Recognition of a bacterial ABM domain by an antibody Fv

The surface covered by this antibody Fv, on a bacterial ABM domain-containing protein, combined nonpolar side chains from helices, a loop rich in alanine and proline, and strands bearing basic residues. All structures and binding effects described here were computed, and none was measured.

Target sequence: MTVTRINQFKAAAGKEKDLLSFLHSLVPYISSSEGCLSCEVLQSKDNLDDFVVLEKWLSEESHQKSVENYPKENMQAAMALFAAPPKGGFFQS

Starting Fv: VH: QITLKESGPTLVKPTQTLTLTCTFSGFSPSNSLIWVSWIRQPPGKALEWLASIFTDDNKANNPSLKSRLTVTKDTSKNQVVLTMTNMDPVDTATYYCARGDWILLSKELTMIWGQGTLVTVSS VL: DIQMTQSPSSLSTSVGDRVTITCRASQDISDFVAWYQQKPGKAPKLLIYAAKSLASGVASRFSGSGSGTDFTFTISSLQPEDVATYFCQQSNFQSQTFGQGTKLEIK

Predicted structure:
Amino acid sequence: MTVTRINQFKAAAGKEKDLLSFLHSLVPYISSSEGCLSCEVLQSKDNLDDFVVLEKWLSEESHQKSVENYPKENMQAAMALFAAPPKGGFFQS
Amino acid sequence: QITLKESGPTLVKPTQTLTLTCTFSGFSPSNSLIWVSWIRQPPGKALEWLASIFTDDNKANNPSLKSRLTVTKDTSKNQVVLTMTNMDPVDTATYYCARGDWILLSKELTMIWGQGTLVTVSS
Amino acid sequence: DIQMTQSPSSLSTSVGDRVTITCRASQDISDFVAWYQQKPGKAPKLLIYAAKSLASGVASRFSGSGSGTDFTFTISSLQPEDVATYFCQQSNFQSQTFGQGTKLEIK
């Protein structure tokens, strides 16, 4: 059963451009992951520090595998970009 | 599972420098983003955030205490160290370290506190 | 700096009652609010993060709601083991602020 993953992010003050660049840098990895159908980075038009990564997956398990396999070295600089821990969830139509 | 323990002196004289160590043990997933915070609580009063240190060595400090605080980490010892200068009796409090672990693009967030250590500032 | 104003400061109610505690932020903080439970002599325990997300292992009688500046924490049916002080927290990584706490007791 296909699912949509919505991840929400808020940039730290002054880090909006850097967070946008970082989220775009995830797209090749996420899009090439087994079971990924699409991946899109969205920025709020009204609040430029608000971002969404919208993903479609064949299953929740496919998404979990992608997260587990993500190269750890790519994560280490990311913490300074966030105002708070991101949040996310799965949705179905 | 991660556990945390605060260690350091329990009695400090006014004007002295306090050094507290947070030691953590156990594993987190290697793909976790990690931060460690120091928080204090004067007896019978609210919690007050002091400082945080993050995976990438960036730091944040309570602006009202910034000139008095230093936070460092020693990954080889699994330790985070708080230094607070020019202690005063109003700084008497229980001092906690707390650690957050979060896996990017996941819903999994854990937050673990140490048991706390009471530091009394008195002549 | 963002202030968190928590109310009430204390509350006495009966087992089985619904408990409601509120926090108001001095400015819009989206939904980056956490709620903690602290029992005497113990460290705080995270119950709710991101305003409404239940932390792992936390009983379903605890819940949170709100966004922007006004946030609510609810215990749907008070149990004896819920006697504690409860704190809200604005959880911005760059500057964190706690409410002053609500002491919950049983009548």
């Amino acid at each position: 059963m296909t699912v949509t993953r919505i991840n929400q992010f808020k940039a730290a003050a002054g880090k909006e451009k850097d967070l946008l660049s970082f989220l775009h840098s995830l797209v090749p990895y996420i899009s090439s992951s087994e079971g990924c159908l699409s991946c899109e980075v969205l920025q709020s038009k009204d609040n430029l520090d608000d971002f969404v990564v919208l993903e479609k997956w064949l299953s929740e398990e496919s998404h979990q595998k992608s997260v587990e396999n993500y190269p750890k070295e790519n994560m280490q600089a990311a913490m300074a970009l966030f105002a708070a821990p991101p949040k996310g969830g799965f949705f179905q139509s | 599972q991660i556990t945390l323990k605060e260690s350091g002196p329990t009695l400090v004289k006014p004007t002295q420098t306090l050094t507290l160590t947070c030691t953590f043990s156990g594993f987190s997933p290697s793909n976790s983003l990690i931060w460690v915070s120091w928080i204090r609580q004067p007896p019978g009063k609210a919690l007050e955030w002091l400082a945080s240190i993050f995976t990438d060595d960036n730091k944040a400090n309570n602006p009202s205490l910034k000139s008095r605080l230093t936070v460092t980490k020693d990954t080889s010892k699994n330790q985070v160290v708080l230094t607070m200068t020019n202690m005063d009796p109003v700084d008497t409090a229980t001092y906690y370290c707390a650690r957050g672990d979060w896996i990017l693009l996941s819903k999994e967030l854990t937050m673990i506190w140490g048991q706390g250590t009471l530091v009394t500032v008195s002549s | 700096d963002i202030q968190m104003t928590q109310s009430p400061s204390s509350l006495s109610t009966s087992v089985g009652d619904r408990v409601t505690i509120t926090c108001r932020a001095s400015q819009d903080i989206s939904d980056f609010v956490a709620w903690y439970q602290q029992k005497p002599g113990k460290a705080p325990k995270l119950l709710i993060y991101a305003a409404k997300s239940l932390a792992s292992g936390v009983a379903s009688r605890f819940s949170g709601s709100g966004s922007g500046t006004d946030f609510t924490f609810t215990i749907s049916s008070l149990q004896p083991e819920d006697v504690a002080t409860y704190f809200c927290q604005q959880s911005n990584f760059q500057s964190q602020t706690f409410g002053q706490g609500t002491k919950l007791e049983i009548k």

The prefixes H: and L: mark the binder's heavy and light chains, and target residues have no prefix. Numbering is sequential along each chain and follows no antibody convention. Each candidate was made from, and compared with, the best design so far, called the incumbent.

1. H:W102L replaced a CDR-H3 tryptophan that lay against F82 and P86. The modelled interface improved greatly, and the candidate became the incumbent. Leucine kept only the P86 contact, but H:L105 reached Y29, while H:S106 gained a backbone hydrogen bond to R5 and contact with V67. Removing the bulky indole probably let the rest of the loop settle against the target.

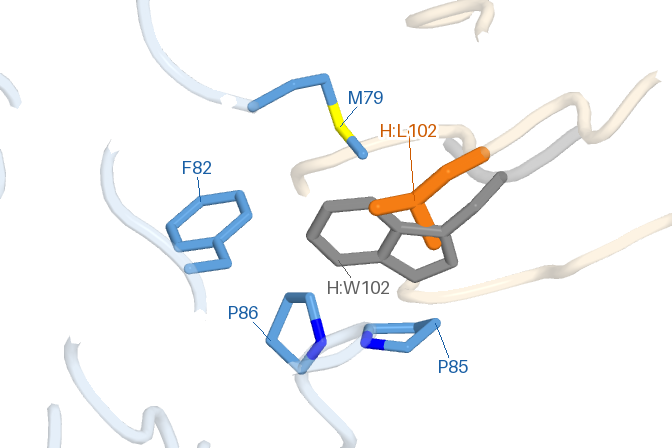
H:W102L is shown with the old side chain gray, the new one orange, and target residues M79, F82, P85 and P86 blue. Dashes in these pictures mark polar contacts in a single prediction; the text goes by what most predictions agree on, which may be fewer bonds.

2. H:L33F put an aromatic ring in CDR-H1, where leucine had touched the helical residues M75 and M79. The modelled interface deteriorated, so leucine stayed. Phenylalanine held M79 but lost M75, suggesting that a rigid, flat ring fitted these methionines less well than a branched aliphatic chain.

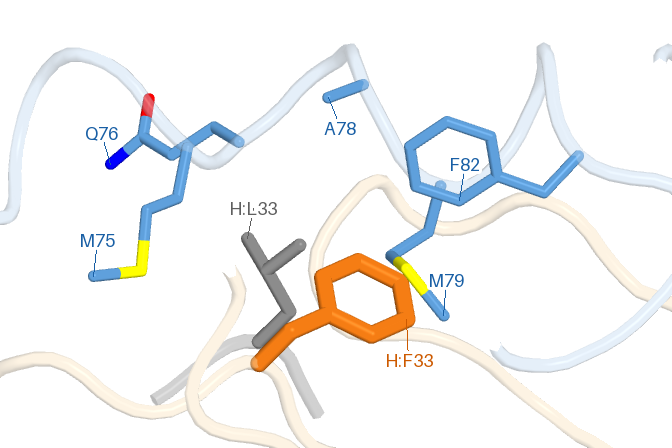
H:L33F is shown with target residues M75, Q76, M79 and F82.

3. L:F32Y added a hydroxyl to a CDR-L1 ring resting on K10 and A84. The modelled interface was essentially unchanged, and the incumbent stood. Tyrosine met the same residues, so the shared ring apparently supplied what mattered.

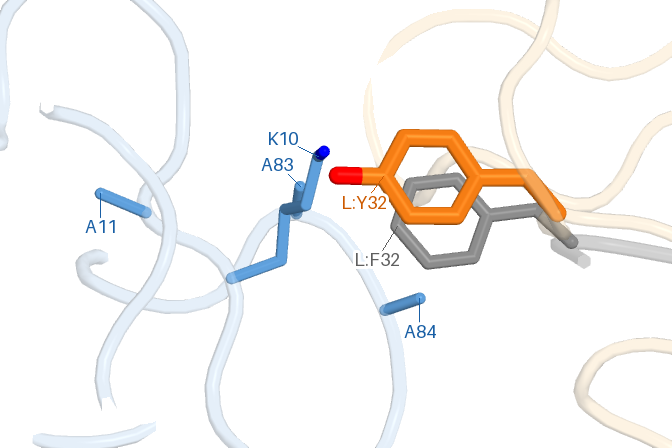
L:F32Y appears beside target residues K10, A11, A83 and A84.

4. H:N31K lengthened a CDR-H1 residue that only grazed V67, K72 and M75. This left the modelled interface much as it was, and the mutation was not kept. Lysine formed a hydrogen bond to the Y70 backbone, whose value may have been offset by the cost of ordering a flexible side chain.

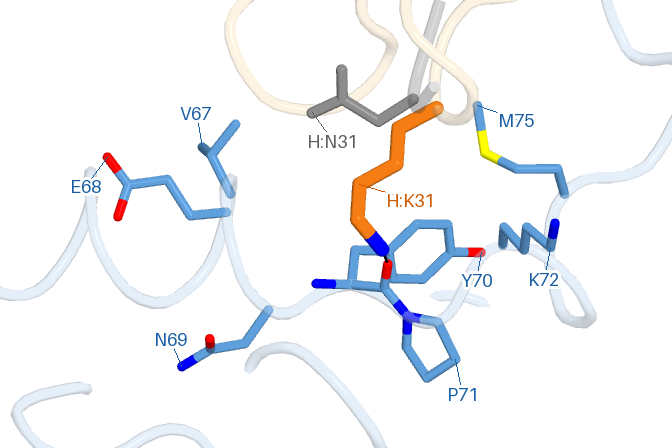
H:N31K is shown near target residues V67, Y70, K72 and M75.

5. H:T55E introduced an acid in CDR-H2, where threonine had brushed Q76. The modelled interface neither improved nor deteriorated appreciably, and threonine was retained. Glutamate formed a salt bridge with K72 and leaned on Q76, while H:S32 gained a backbone hydrogen bond to K72. Charged groups must shed water to pair, which perhaps cancelled the benefit.

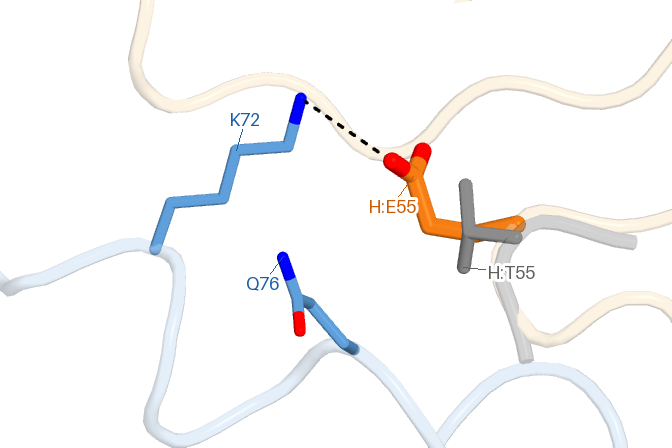
H:T55E is shown with target residues K72 and Q76.

6. H:K107A shortened a CDR-H3 lysine that hydrogen-bonded to N7 and touched N7, F9, P86 and K87, with its charge close to R5. The modelled interface improved, making this the new incumbent. Alanine retained P86 and K87, and H:L105 gained contact with L26. Relief of repulsion from the arginine probably outweighed the contacts surrendered.

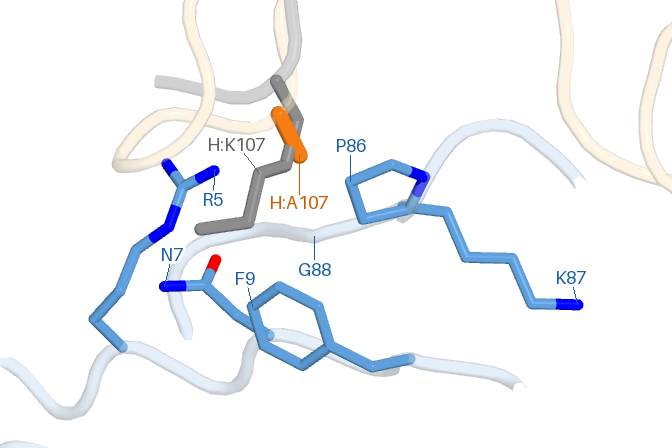
H:K107A appears among target residues R5, N7, F9, P86 and K87.

7. H:D56E + H:S106E + L:S30D altered three loops. H:D56 had been at the fringe of A77 and A80, H:S106 had touched V67 and made a backbone hydrogen bond to R5, and L:S30 had skimmed K10. The modelled interface deteriorated, and the set was dropped. H:E56 found no steady partner, H:E106 kept serine's contacts, and L:D30 formed a salt bridge with K10 but approached the like-charged D50. H:I34 and H:F54 gained backbone hydrogen bonds to Q76 and H:N58 reached A80, whereas H:L105 lost Y29. This comparison could not assign the cost to any one mutation.

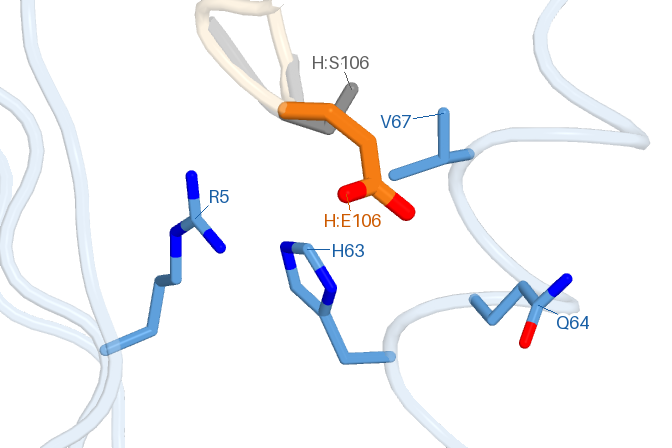
H:S106E, one mutation of the set, is shown with target residues R5, H63, Q64 and V67.

8. H:S106E alone replaced the serine that adjoined V67 and bonded through its backbone to R5. The modelled interface deteriorated sharply, and the incumbent remained. Glutamate preserved those contacts and added H63. Its neighbour H:L105 gained a backbone hydrogen bond to H63 but lost L26 and Y29. The larger side chain probably displaced that leucine from its nonpolar seat, and no salt bridge to R5 appeared in compensation.

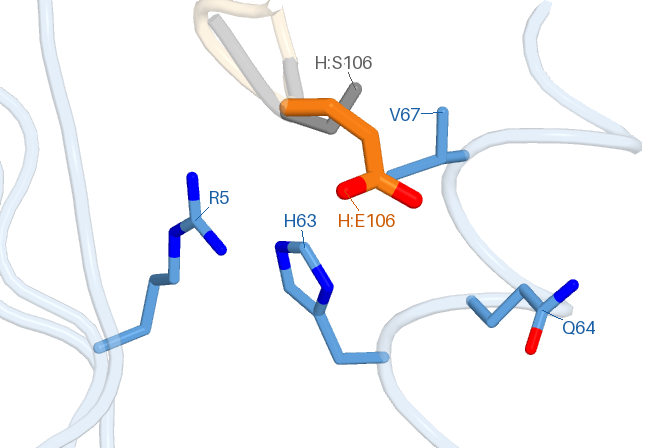
The single mutation H:S106E is shown with target residues R5, H63, Q64 and V67.

9. H:S106T added just a methyl group to the same serine beside R5 and V67. A large deterioration of the modelled interface followed, and serine stayed. Threonine made the same contacts, yet H:L105 again lost L26 and Y29. Since a neutral replacement shared this effect with an acidic one, limited room or altered loop shape seemed a likelier cause than charge.

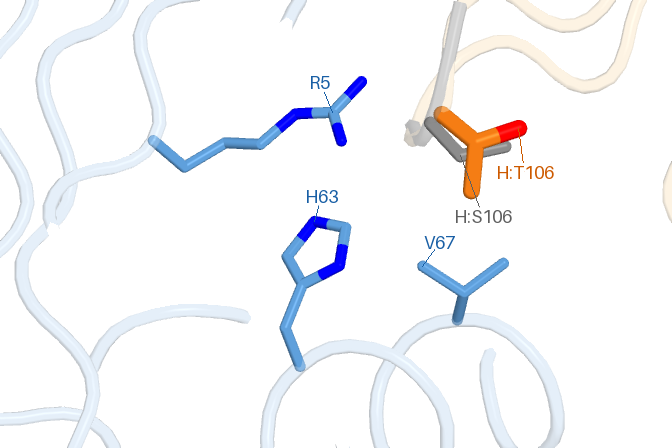
H:S106T appears with target residues R5, H63 and V67.

10. L:D31M replaced the CDR-L1 aspartate that formed a salt bridge with K87. The modelled interface held about level, and the mutation was not adopted. Methionine lay along Q8 and K87, so its packing may have roughly repaid the lost ion pair.

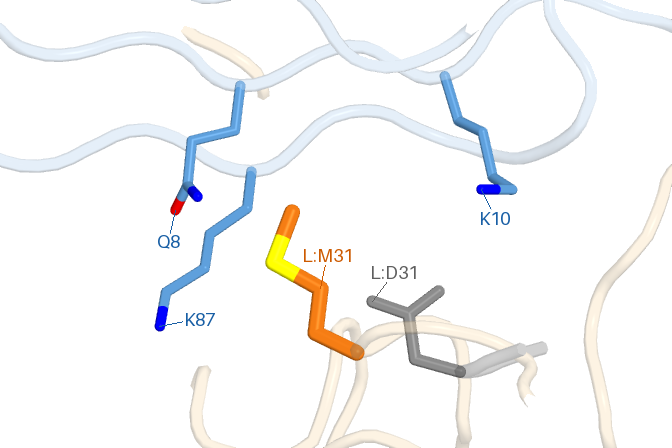
L:D31M is shown beside target residues Q8, K10 and K87.

11. H:L33I + H:F54Y + L:K52D changed a leucine touching M75 and M79, a CDR-H2 phenylalanine touching M79, and a CDR-L2 lysine with no lasting contact. The modelled interface improved, and all three mutations entered the incumbent. H:I33 added Q76 to the methionine contacts, H:Y54 kept M79, and L:D52 formed a salt bridge with K87. Q76 also gained a backbone hydrogen bond from H:I34 and contact with H:T55. A closer fit to the helix and better charge matching were both plausible causes, but no mutation was tested separately.

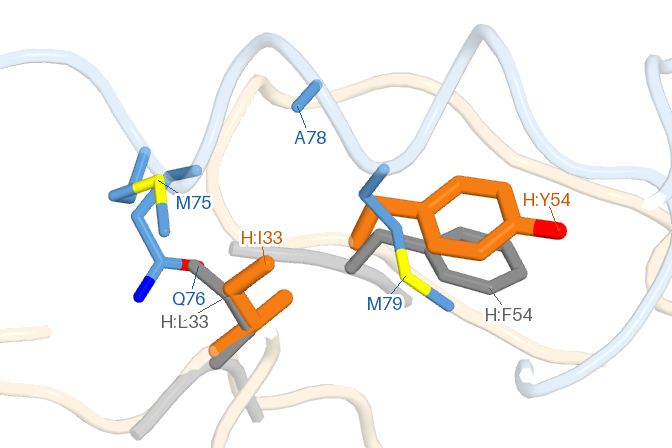
H:L33I + H:F54Y are shown with target residues M75, Q76, A78 and M79.

12. L:S53E placed another acid in CDR-L2, where serine had scarcely reached K87. The modelled interface deteriorated, and the candidate was set aside. Glutamate touched K87 without forming a salt bridge. H:L104 gained P86, but H:I34 and H:T55 lost their hold on Q76. With L:D31 and L:D52 already paired to K87, further negative charge may have crowded the site.

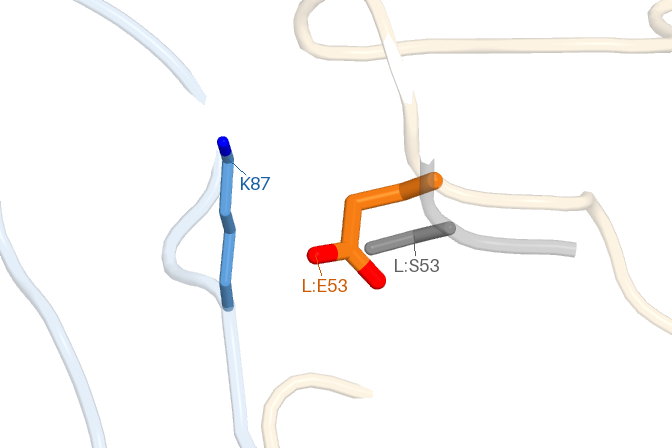
L:S53E is shown with target residue K87.

13. H:I33S put a small polar residue where isoleucine had covered M75, Q76 and M79. The modelled interface deteriorated severely, so isoleucine was kept. Serine hydrogen-bonded to the M75 backbone and still touched M79, but the Q76 contacts of H:I34 and H:T55 disappeared. The new bond apparently could not replace nonpolar bulk against this helix.

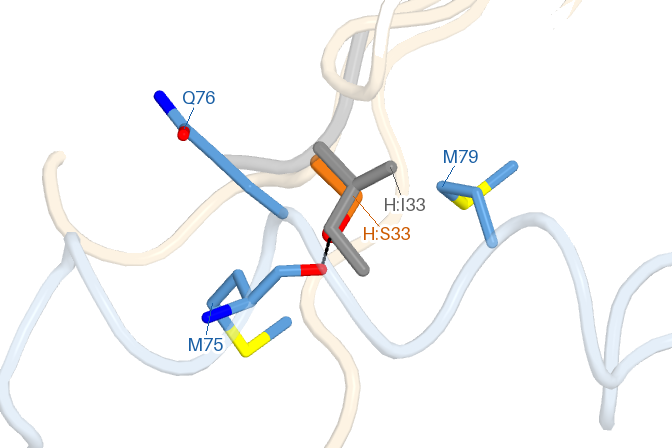
H:I33S appears with target residues M75, Q76 and M79.

14. H:S32E + H:I34L + H:L104V changed two CDR-H1 residues with backbone hydrogen bonds to K72 and Q76, respectively, and a CDR-H3 leucine nestled among F9, F22, M75 and F82. The modelled interface deteriorated, leaving the incumbent in place. H:E32 and H:L34 made no steady contact, while H:V104 kept leucine's partners and H:A107 gained N7. The lost backbone bonds offered a likely explanation, although a looser fit of valine could not be excluded.

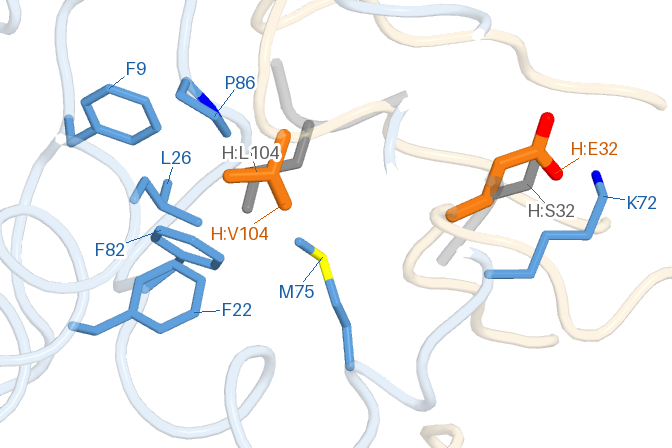
H:L104V + H:S32E are shown with target residues including F9, F22, K72, M75 and F82.

15. H:N31A trimmed an asparagine that by then rested against K72. The modelled interface deteriorated, and asparagine was retained. Alanine had no stable partner. Nearby, H:P29 gained a backbone hydrogen bond to K72, H:S32 met M75, H:I33 exchanged M75 for F82, and H:I34 and H:T55 lost Q76. The rearrangement suggested that a longer polar side chain, such as asparagine or the lysine tolerated earlier, helped position CDR-H1.

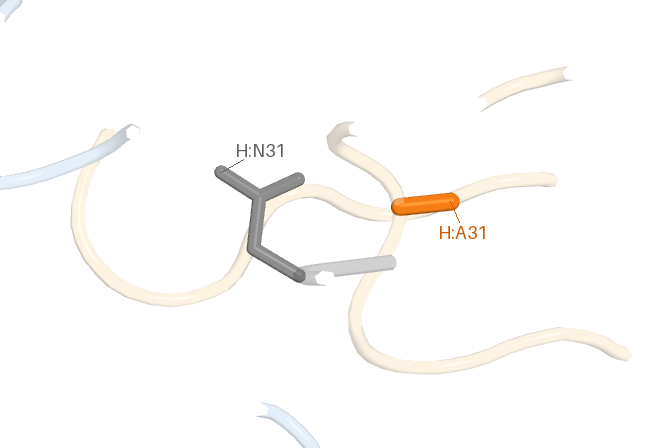
H:N31A is shown with the old binder laid onto the new pose and no target residue close enough to draw.

The best design was candidate 11, carrying H:L33I + H:F54Y + H:W102L + H:K107A + L:K52D. Its modelled interface was greatly improved over the starting one and was predicted with confidence.

Final Fv: VH: QITLKESGPTLVKPTQTLTLTCTFSGFSPSNSIIWVSWIRQPPGKALEWLASIYTDDNKANNPSLKSRLTVTKDTSKNQVVLTMTNMDPVDTATYYCARGDLILLSAELTMIWGQGTLVTVSS VL: DIQMTQSPSSLSTSVGDRVTITCRASQDISDFVAWYQQKPGKAPKLLIYAADSLASGVASRFSGSGSGTDFTFTISSLQPEDVATYFCQQSNFQSQTFGQGTKLEIK

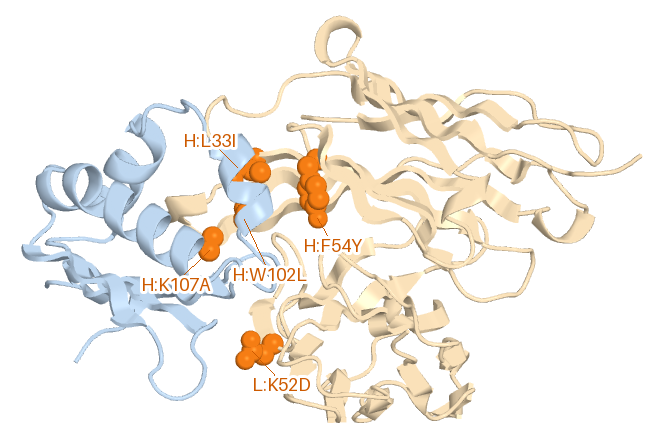
The final complex is shown with the target pale blue, the binder pale orange, and side chains that differ from the start as orange spheres.

For this target, the predictions favored a nonpolar core of well-fitted side chains. In CDR-H3, that meant leucine in place of tryptophan at H:102 against P86, H:L104 among F9, F22, M75 and F82, and H:L105 against L26, V67 and Y70. Small residues suited the positions near R5: serine at H:106 and alanine at H:107. The helix bearing M75 and M79 was best matched by a branched aliphatic residue at H:33, accompanied by the rings of H:W35 and H:Y54 and by CDR-H1 backbone bonds to K72 and Q76. In the light chain, an aromatic residue at L:32 and the unvaried L:F93 covered the loop around A83 and A84, while aspartates paired with K87.

The predictions disfavored a positive charge at H:107, enlargement of H:S106, phenylalanine or serine at H:33, alanine at H:31, and an extra acid at L:53. A new hydrogen bond or salt bridge did not by itself ensure better predicted binding, and the preferred designs kept H:L105 and CDR-H1 seated against the target.